The target is a DUF7344 domain-containing protein from Halobacteriales.

Target sequence (residues named without a prefix): MSDVSLDSTDGRSGTDSPDAAPPVTPDTAFAALADQRRRIVATALREHTGDTMAIEALVDYVVSQGAPSGSTRRHAHTSIADVELPKLDDWSLVEYDSARKTVRYVASPLVEGLLAQITEHDDR

Starting antibody Fv (heavy chain H: and light chain L:, each numbered sequentially): VH: QVQLVQSGAEVKKPGASVKVSCKVSGYTFIGLLIHWVRQAPGKGLEWMGGFRVGSGRRIYAQKFQGRVTMTEDTSTDTAYMELSSLRSEDTAVYYCATLSTIISSSLNKGPWGRGTLVTVSS VL: QSALTQPPSASGSPGQSVTISCTGTSSDIGGYYDVSWYQQHPGKAPKLMIYEVNKRPSGVPDRFSGSKSGNTASLTVSGLQAEDEADYYCSSYASSDSPVVFGTGTKVTVL

Modelled complex:
């Protein structure tokens, strides 16, 4: 950005804070990554190169990684949409818009480091 | 504040390669979504490819498959785009950008580098 | 993936409104809420004006607004000012193989 320390966008209304999440604590990172399904969700979001990911695409990915199709997909959808994404949102690891059925990945250095180590070991 | 600082302009001959750098400061580099976009003189924006820093996945626009490589160096918080087998049609300004990605530690949203002019001439 | 279609130009007098269309398909504009609009002044990098169809980054005036209906997204610039004279590009998510597609661009002229 060519913006310097001076605010060249002008329209920044001093009342608008970025929706910045607090840093993820170690306890939160370990809780988030303790569950295999949540690790698969995090991996999908990390590998997604669009700004947001549709929940249907995320569910498809999770099912492809270790669940049979059919009724399992419907249960995975409900679990992801109603339980896992709300938890990840509360932990500030994603931004979940349930009305638009989209999720945005929120980078966390601690979570990224842990996922990289887990992925490396899983490939062995 | 988040900044994307790109390397300087380059003049290249057809058949050569160019490697453009994009140093990120003011935000955590790992996990950041980086895209490369070019713009030929008088033309529109053309997406070349992108990746999330630290992931193994690279997505390249089909037009550039086989000629473009995007890499990162997490020790210097720098992303790179290398384009090989240059032609005169590759003359353009090359941008690194986060596009609409939210950067939670900053008031900046979707920052772009200032661009790197690459001129390919015989 | 074909570029999103925008009119090549649009114009208005100061104080008027200009609306720019961005037409894609059910596979991009129609299927996703990842629609953005960029403003580009000559010689400058693009600047994000709208993301996620209708959200404004901090610092973008509320006279810039976005919407979509079906396969067409729209940017409206109300209360047109001289500094709004620029090129405007839309973008959308298209697929995992092509996560970004840009529109063809619209030159806005303030009369």
């Amino acid at each position: 950005m060519s913006d310097v320390s001076l605010d060249s966008t002008d329209g920044r209304s001093g009342t608008d804070s970025p929706d910045a999440a607090p840093p993820v604590t170690p306890d939160t990172a370990f809780a988030a990554l303790a569950d295999q399904r949540r690790r698969i969700v995090a991996t999908a979001l990390r590998e997604h190169t669009g700004d947001t990911m549709a929940i249907e695409a995320l569910v498809d990915y999770v099912v492809s990684q270790g669940a049979p199709s059919g009724s399992t997909r419907r249960h995975a959808h409900t679990s992801i949409a109603d339980v896992e994404l709300p938890k990840l949102d509360d932990w500030s690891l994603v931004e979940y818009d349930s009305a638009r059925k989209t999720v945005r990945y929120v980078a966390s250095p601690l979570v990224e480091g842990l996922l990289a180590q887990i992925t490396e070991h899983d490939d062995r | 504040q988040v900044q994307l600082v790109q390397s300087g302009a380059e003049v290249k001959k057809p058949g050569a390669s160019v490697k453009v750098s994009c140093k990120v400061s003011g935000y955590t580099f790992i996990g950041l979504l980086i895209h490369w976009v070019r713009q030929a003189p008088g033309k529109g924006l053309e997406w070349m490819g992108g990746f999330r820093v630290g992931s193994g996945r690279r997505i390249y626009a089909q037009k550039f498959q086989g000629r473009v490589t995007m890499t990162e160096d997490t020790s210097t918080d720098t992303a790179y785009m290398e384009l090989s087998s240059l032609r005169s049609e590759d003359t353009a300004v090359y941008y690194c950008a986060t596009l609409s990605t939210i950067i939670s530690s900053s008031l900046n949203k979707g920052p772009w580098g200032r661009g790197t002019l690459v001129t390919v001439s015989s | 993936q074909s570029a999103l279609t925008q009119p090549p130009s649009a114009s208005g007098s100061p104080g008027q409104s200009v609306t720019i269309s961005c037409t894609g398909t059910s596979s991009d504009i129609g299927g996703y809420y990842d629609v953005s609009w960029y403003q580009q002044h000559p010689g400058k990098a693009p600047k994000l004006m709208i993301y996620e169809v209708n959200k404004r980054p901090s610092g973008v005036p509320d006279r810039f607004s976005g919407s979509k209906s079906g396969n067409t997204a729209s940017l409206t610039v109300s209360g047109l000012q001289a500094e709004d004279e620029a090129d405007y590009y839309c973008s959308s998510y298209a697929s995992s193989d092509s996560p970004v597609v840009f529109g063809t661009g619209t030159k806005v002229t303030v009369l």

Every structure here, and every gain, loss or tie, is computed rather than measured.

What do H:p.Leu33Asp and H:p.Ile102Ser do to recognition of the target?

Prediction: Recognition suffers greatly. In the parent, meaning the best design so far, H:Leu33 rests against the target's Thr49 and H:Ile102 against its Arg104. The variant cannot be placed reliably, but trading two hydrophobic side chains for polar ones probably sacrifices that packing. The parent stays.

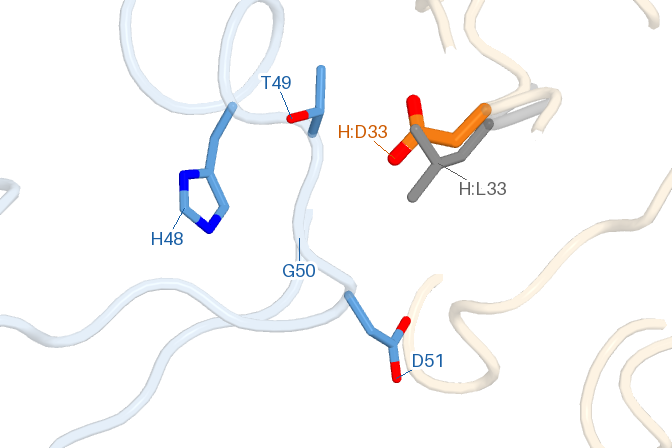
H:p.Leu33Asp is overlaid on the parent's pose near Thr49 and Gly50, with the old side chain gray, the new one orange and target residues blue. The close-ups each come from a single predicted structure, whose polar contacts are dashed; the text follows the consensus of the predictions, so the two can differ.

Do H:p.Ile30Asn and H:p.Leu107Lys weaken or strengthen the association?

Prediction: They strengthen it. H:Asn30 lies against Glu112 as the isoleucine does, while H:Lys107 grazes Asp10 and Pro18, where the leucine has no stable partner. The binder shifts, and H:Tyr27 gains a hydrogen bond to the Ala107 backbone, so the benefit may come from the overall fit. Both replacements are carried forward.

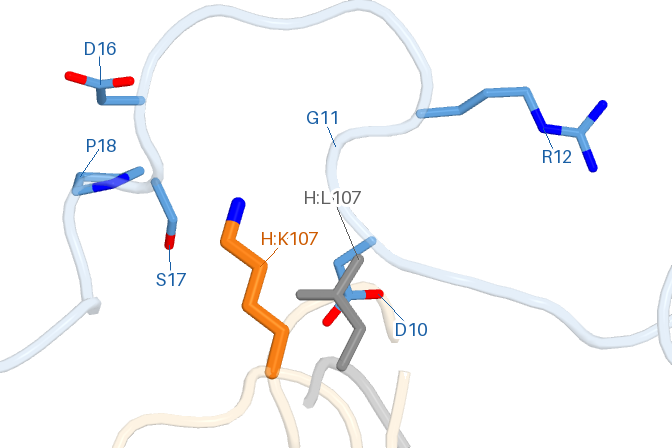
H:p.Leu107Lys is shown near target residues Asp10, Asp16 and Pro18.

How would you characterise the impact of H:p.Ile103Asp and L:p.Pro99Gln on the bound state?

Prediction: The bound state is stabilised. H:Asp103 meets Val106, whereas the isoleucine makes no lasting contact, and L:Gln99 gives up the proline's packing against Thr49. New hydrogen bonds join the H:Thr101 backbone to Arg104 and H:Ser104 to Glu95, suggesting that CDR-H3, the third heavy-chain binding loop, sits better along the target's strands. This variant becomes the parent.

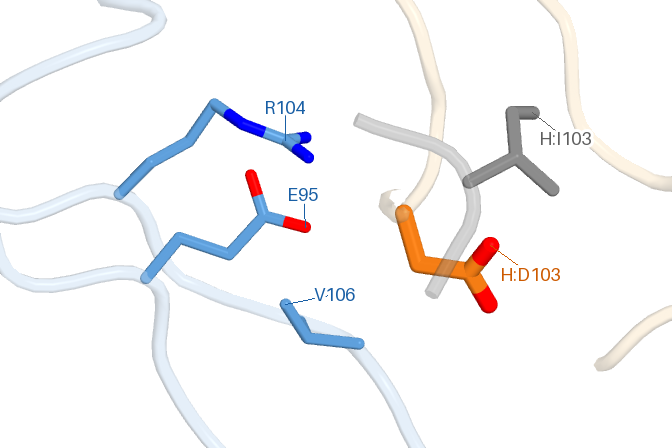
H:p.Ile103Asp is shown with target residues Glu95, Arg104 and Val106.

Are H:p.Ile59Leu and H:p.Asp103Gln likely to harm binding?

Prediction: Yes, and severely. H:Leu59 keeps the isoleucine's contact with Thr49, but H:Gln103 loses the aspartate's contact with Val106 and only brushes Glu95. The longer side chain may fit this site poorly, although the altered branching at H:59 could also matter. Neither replacement is kept.

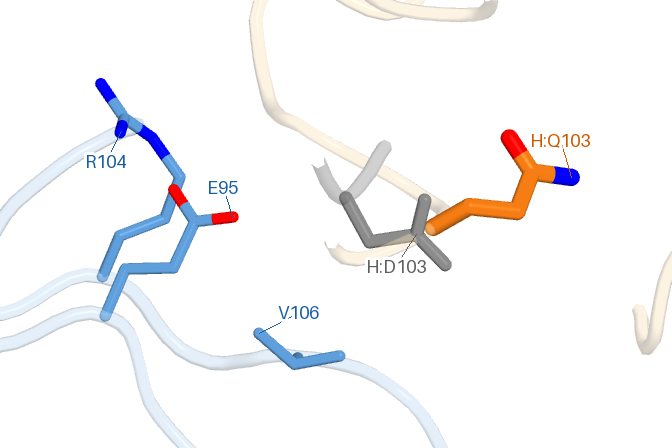
H:p.Asp103Gln is shown with target residues Glu95, Arg104 and Val106.

Do L:p.Tyr33Phe and L:p.Val53Leu disrupt the association?

Prediction: No, it is essentially unaffected. Either aromatic ring at L:33 lies against Arg100, which suggests that the tyrosine hydroxyl adds little. Valine and leucine at L:53 both just reach the same arginine. With no clear gain, the parent is retained.

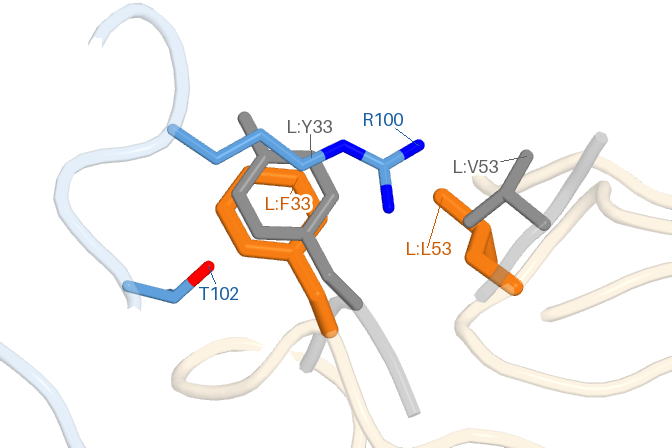
L:p.Tyr33Phe and L:p.Val53Leu are shown beside target residues Arg100 and Thr102.

Can you work out how L:p.Lys55Asn and L:p.Ser98Gln affect recognition?

Prediction: Recognition looks much the same. L:Lys55 forms a salt bridge with Asp97 but also sits near the positive Arg100. Asparagine loses both the attraction and the repulsion, which may cancel out. L:Gln98 exchanges the serine's hydrogen bond to Thr49 for a glancing contact. The parent stands.

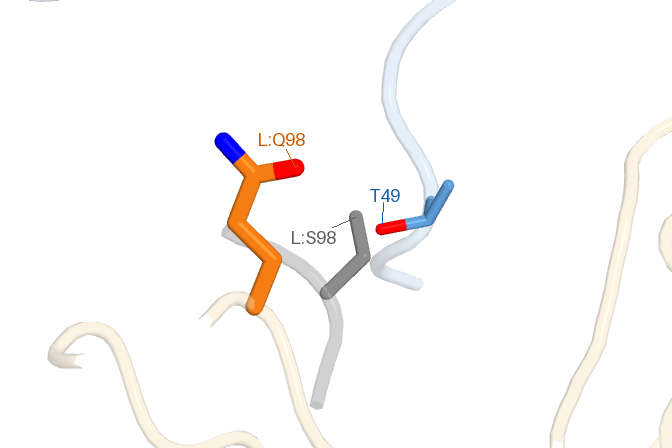
L:p.Ser98Gln is shown near target Thr49, with the parent overlaid on the variant's pose.

Does the variant with L:p.Asp34Gly and L:p.Ser98Arg associate more weakly or more strongly?

Prediction: Far more weakly. In the parent, L:Asp34 hydrogen-bonds to the backbone and side chain of Thr52, and L:Ser98 to Thr49. No dependable pose emerges for the variant. Glycine has no side chain to make the aspartate's bonds, and arginine may be too bulky beside Thr49. Both replacements are dropped.

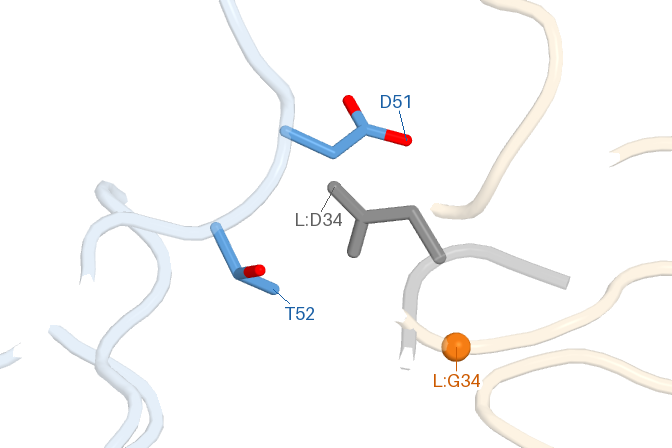
L:p.Asp34Gly is overlaid on the parent's pose beside target residues Asp51 and Thr52.

What impact do H:p.Asn30Gly and H:p.Lys107Leu have on the bound state?

Prediction: They stabilise it. H:Gly30 only skims Ala107 and Glu112, giving up the asparagine's packing against the latter. The restored H:Leu107 settles against Ala20, a suitably nonpolar partner, whereas the parent's lysine has no persistent contact. Hydrogen bonds also appear from H:Ser106 to Asp19 and from H:Arg57 to the Glu47 backbone, and may contribute. Both replacements pass into the new parent.

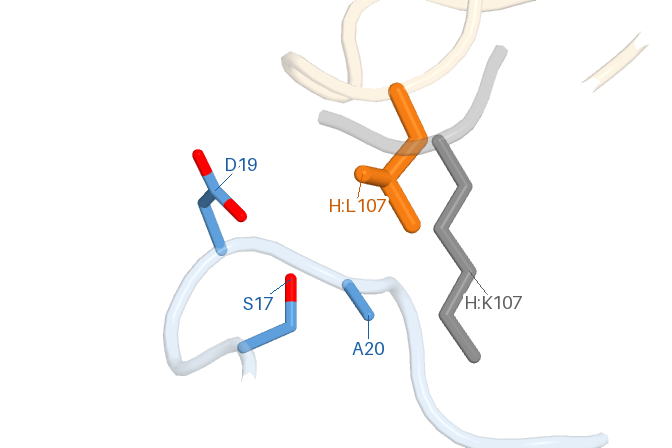
H:p.Lys107Leu is shown with target residues Ser17, Asp19 and Ala20.

Would you expect H:p.Thr28Phe and L:p.Glu52Val to be harmful to binding?

Prediction: Yes, they are likely harmful. H:Phe28 covers Ala107, Ser108 and Pro109 just as threonine does. L:Val52 preserves the contact with Thr52 and the backbone hydrogen bond to Arg100, but cannot form the glutamate's salt bridge with Arg104. That missing charge pair is a plausible cause, though it is not tested alone. The parent is unchanged.

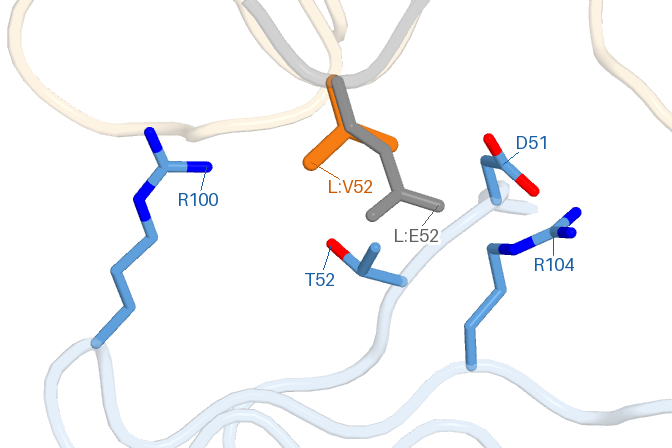
L:p.Glu52Val is shown near target residues Thr52, Arg100 and Arg104, with the parent overlaid on the variant's pose.

Is the association disrupted by H:p.Tyr27Met and H:p.Arg52Ile?

Prediction: Yes, badly. The parent's H:Tyr27 hydrogen-bonds to the Ala107 backbone, while H:Arg52 bonds to the backbones of Arg46, His48 and Gly50 and leans on Arg46 and Tyr105. The variant's placement is uncertain. Arginine is well suited to donating hydrogen bonds to a loop's exposed carbonyls, and isoleucine's inability to do so probably matters. The variant is set aside.

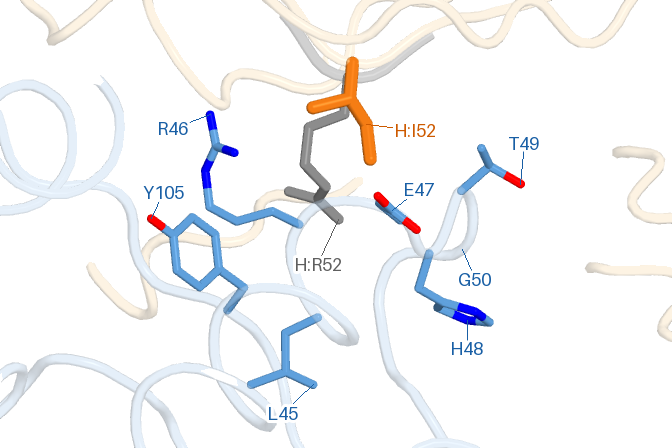
H:p.Arg52Ile is overlaid on the parent's pose among target residues Arg46, His48, Gly50 and Tyr105.

How well does the binder recognise the target after H:p.Ile102Leu and H:p.Leu107Ile?

Prediction: Much less well. H:Ile102 lightly touches Arg104 and Tyr105, but leucine there holds no steady contact. H:Ile107 lies against Asp16 instead of Ala20, the pose moves, and H:Ser100 switches its hydrogen bond from Arg104 to Asp51. Since leucine and isoleucine differ only in branching, this loop appears sensitive to shape. The parent stays.

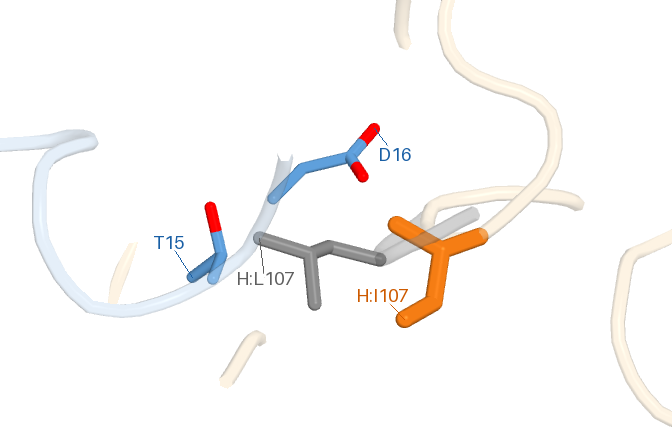
H:p.Leu107Ile is shown near target residues Thr15 and Asp16, with the parent overlaid on the variant's pose.

Is the association weakened or strengthened by H:p.Gly30Ile and L:p.Asn54Tyr?

Prediction: It is greatly weakened. H:Ile30 presses on Glu112, which glycine hardly reaches, and L:Tyr54 adds packing against Arg100 while hydrogen-bonding to it as asparagine does. These local contacts do not explain the loss. However, the binder shifts, parting H:Thr28 from Ala107 and Ser108, and H:Leu33 from Gly50, so the extra bulk may spoil the fit elsewhere. Neither replacement is kept.

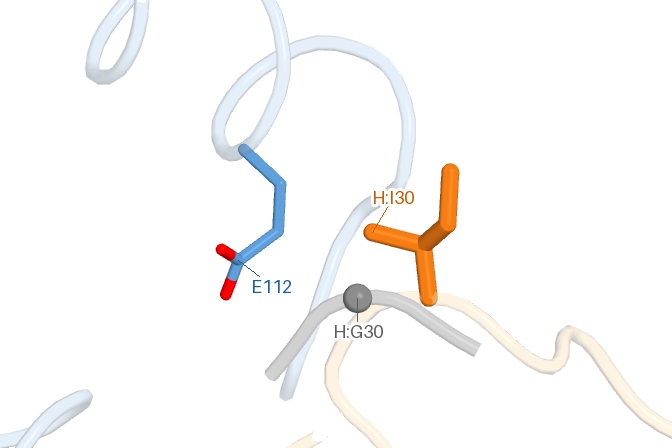
H:p.Gly30Ile is shown beside target Glu112.

How would you describe the effect of H:p.Gly31Tyr and H:p.Ile102Leu on the bound state?

Prediction: It is strongly destabilised. In the parent, H:Gly31 just reaches Tyr105, Ala107 and Glu112, and H:Ile102 brushes Arg104 and Tyr105. The variant has no trustworthy pose. A tyrosine ring may not fit where glycine sits, but H:p.Ile102Leu also features in an earlier large loss, so either could be responsible. The parent is retained.

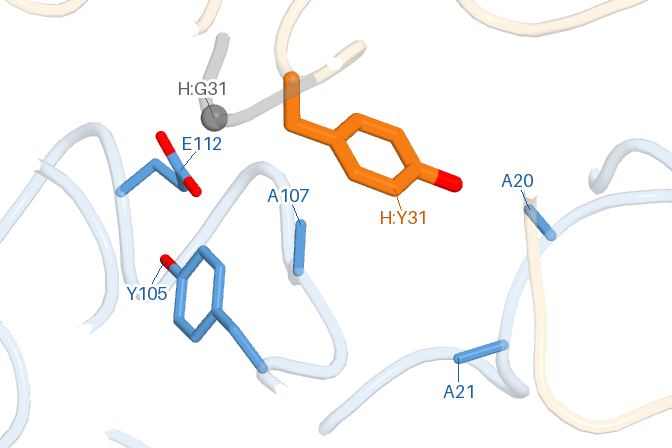
H:p.Gly31Tyr is shown with target residues Tyr105, Ala107 and Glu112.

Is binding likely to be harmed by H:p.Leu33Ile and H:p.Arg52Tyr?

Prediction: Yes, very much so. The parent's H:Leu33 lies over Thr49 and Gly50, on the same stretch of target whose backbone H:Arg52 grips. The variant cannot be positioned with confidence. Tyrosine is large and polar, yet probably cannot reproduce arginine's spread of hydrogen bonds, and isoleucine may pack differently. Both replacements are discarded.

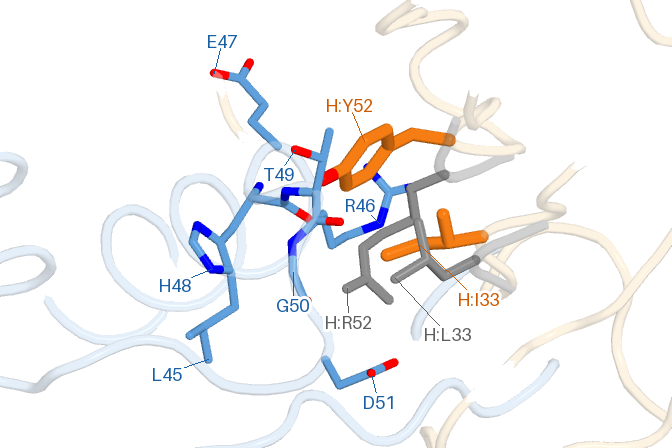
H:p.Arg52Tyr and H:p.Leu33Ile are overlaid on the parent's pose along target residues Leu45 to Asp51.

Do H:p.Gly30Asn and H:p.Val53Asp disrupt the binder's association with the target?

Prediction: Yes, severely. H:Gly30 is in faint contact with Ala107 and Glu112, as H:Val53 is with Arg46, and the variant yields no reliable pose to compare. Asparagine at H:30 is tolerated in earlier parents, so suspicion leans towards H:Asp53. Its charge may be costly to shield from water, even with Arg46 nearby. The parent stands.

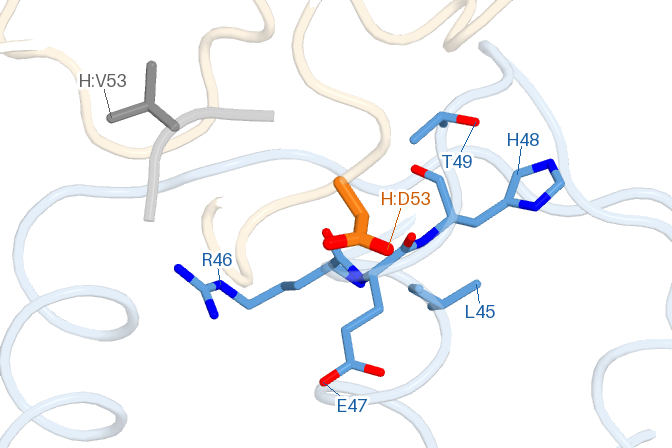
H:p.Val53Asp is overlaid on the parent's pose near target residues Arg46 and Glu47.

What happens to recognition with H:p.Tyr27Ile and H:p.Ile59Val?

Prediction: Recognition suffers. H:Val59 still meets Thr49, but H:Ile27 loses the tyrosine's hydrogen bond to the Ala107 backbone and finds no other partner. The binder moves, and the H:Thr101 backbone lets go of Arg104. The tyrosine may help to set the orientation, though the smaller valine could play a part. Neither replacement is kept.

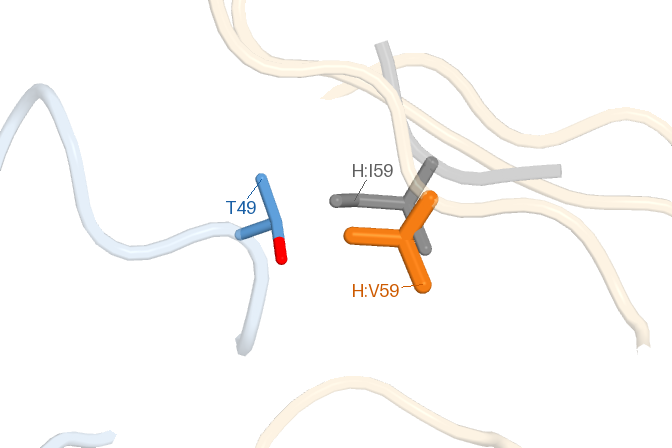
H:p.Ile59Val is shown beside target Thr49.

The best design overall comes from the eighth trial: VH: QVQLVQSGAEVKKPGASVKVSCKVSGYTFGGLLIHWVRQAPGKGLEWMGGFRVGSGRRIYAQKFQGRVTMTEDTSTDTAYMELSSLRSEDTAVYYCATLSTIDSSSLNKGPWGRGTLVTVSS VL: QSALTQPPSASGSPGQSVTISCTGTSSDIGGYYDVSWYQQHPGKAPKLMIYEVNKRPSGVPDRFSGSKSGNTASLTVSGLQAEDEADYYCSSYASSDSQVVFGTGTKVTVL

It differs from the start by H:p.Ile30Gly, H:p.Ile103Asp and L:p.Pro99Gln, and is predicted to bind far better, with a confidently modelled interface.

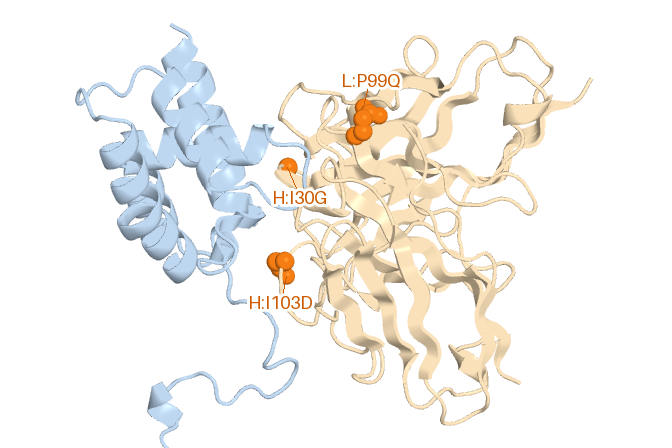
The final complex is shown with the target pale blue, the binder pale orange and the side chains that differ from the start as orange spheres.

The predictions favour a binder that holds the target from Arg46 to Thr52 through hydrogen bonds and close packing: arginine at H:52 and aspartate at L:34 for the bonds, with H:Leu33, H:Ile59 and L:Tyr93 packed around them. For the target's Arg100 and Arg104, they favour glutamate at L:52, asparagine at L:54 and an aromatic ring at L:33. In CDR-H3, the preferred arrangement keeps H:Ile102 and places H:Asp103 on Val106, H:Ser104 by Glu95 and H:Leu107 on Ala20. Near Ala107 and Glu112, it pairs H:Tyr27 and H:Thr28 with glycines at H:30 and H:31.

Because the replacements come in pairs, each single-position preference is an inference. Within that limit, the predictions argue against removing the polar anchors, adding bulk at H:30 or H:31, putting an acid at H:33 or H:53, and treating leucine and isoleucine as interchangeable.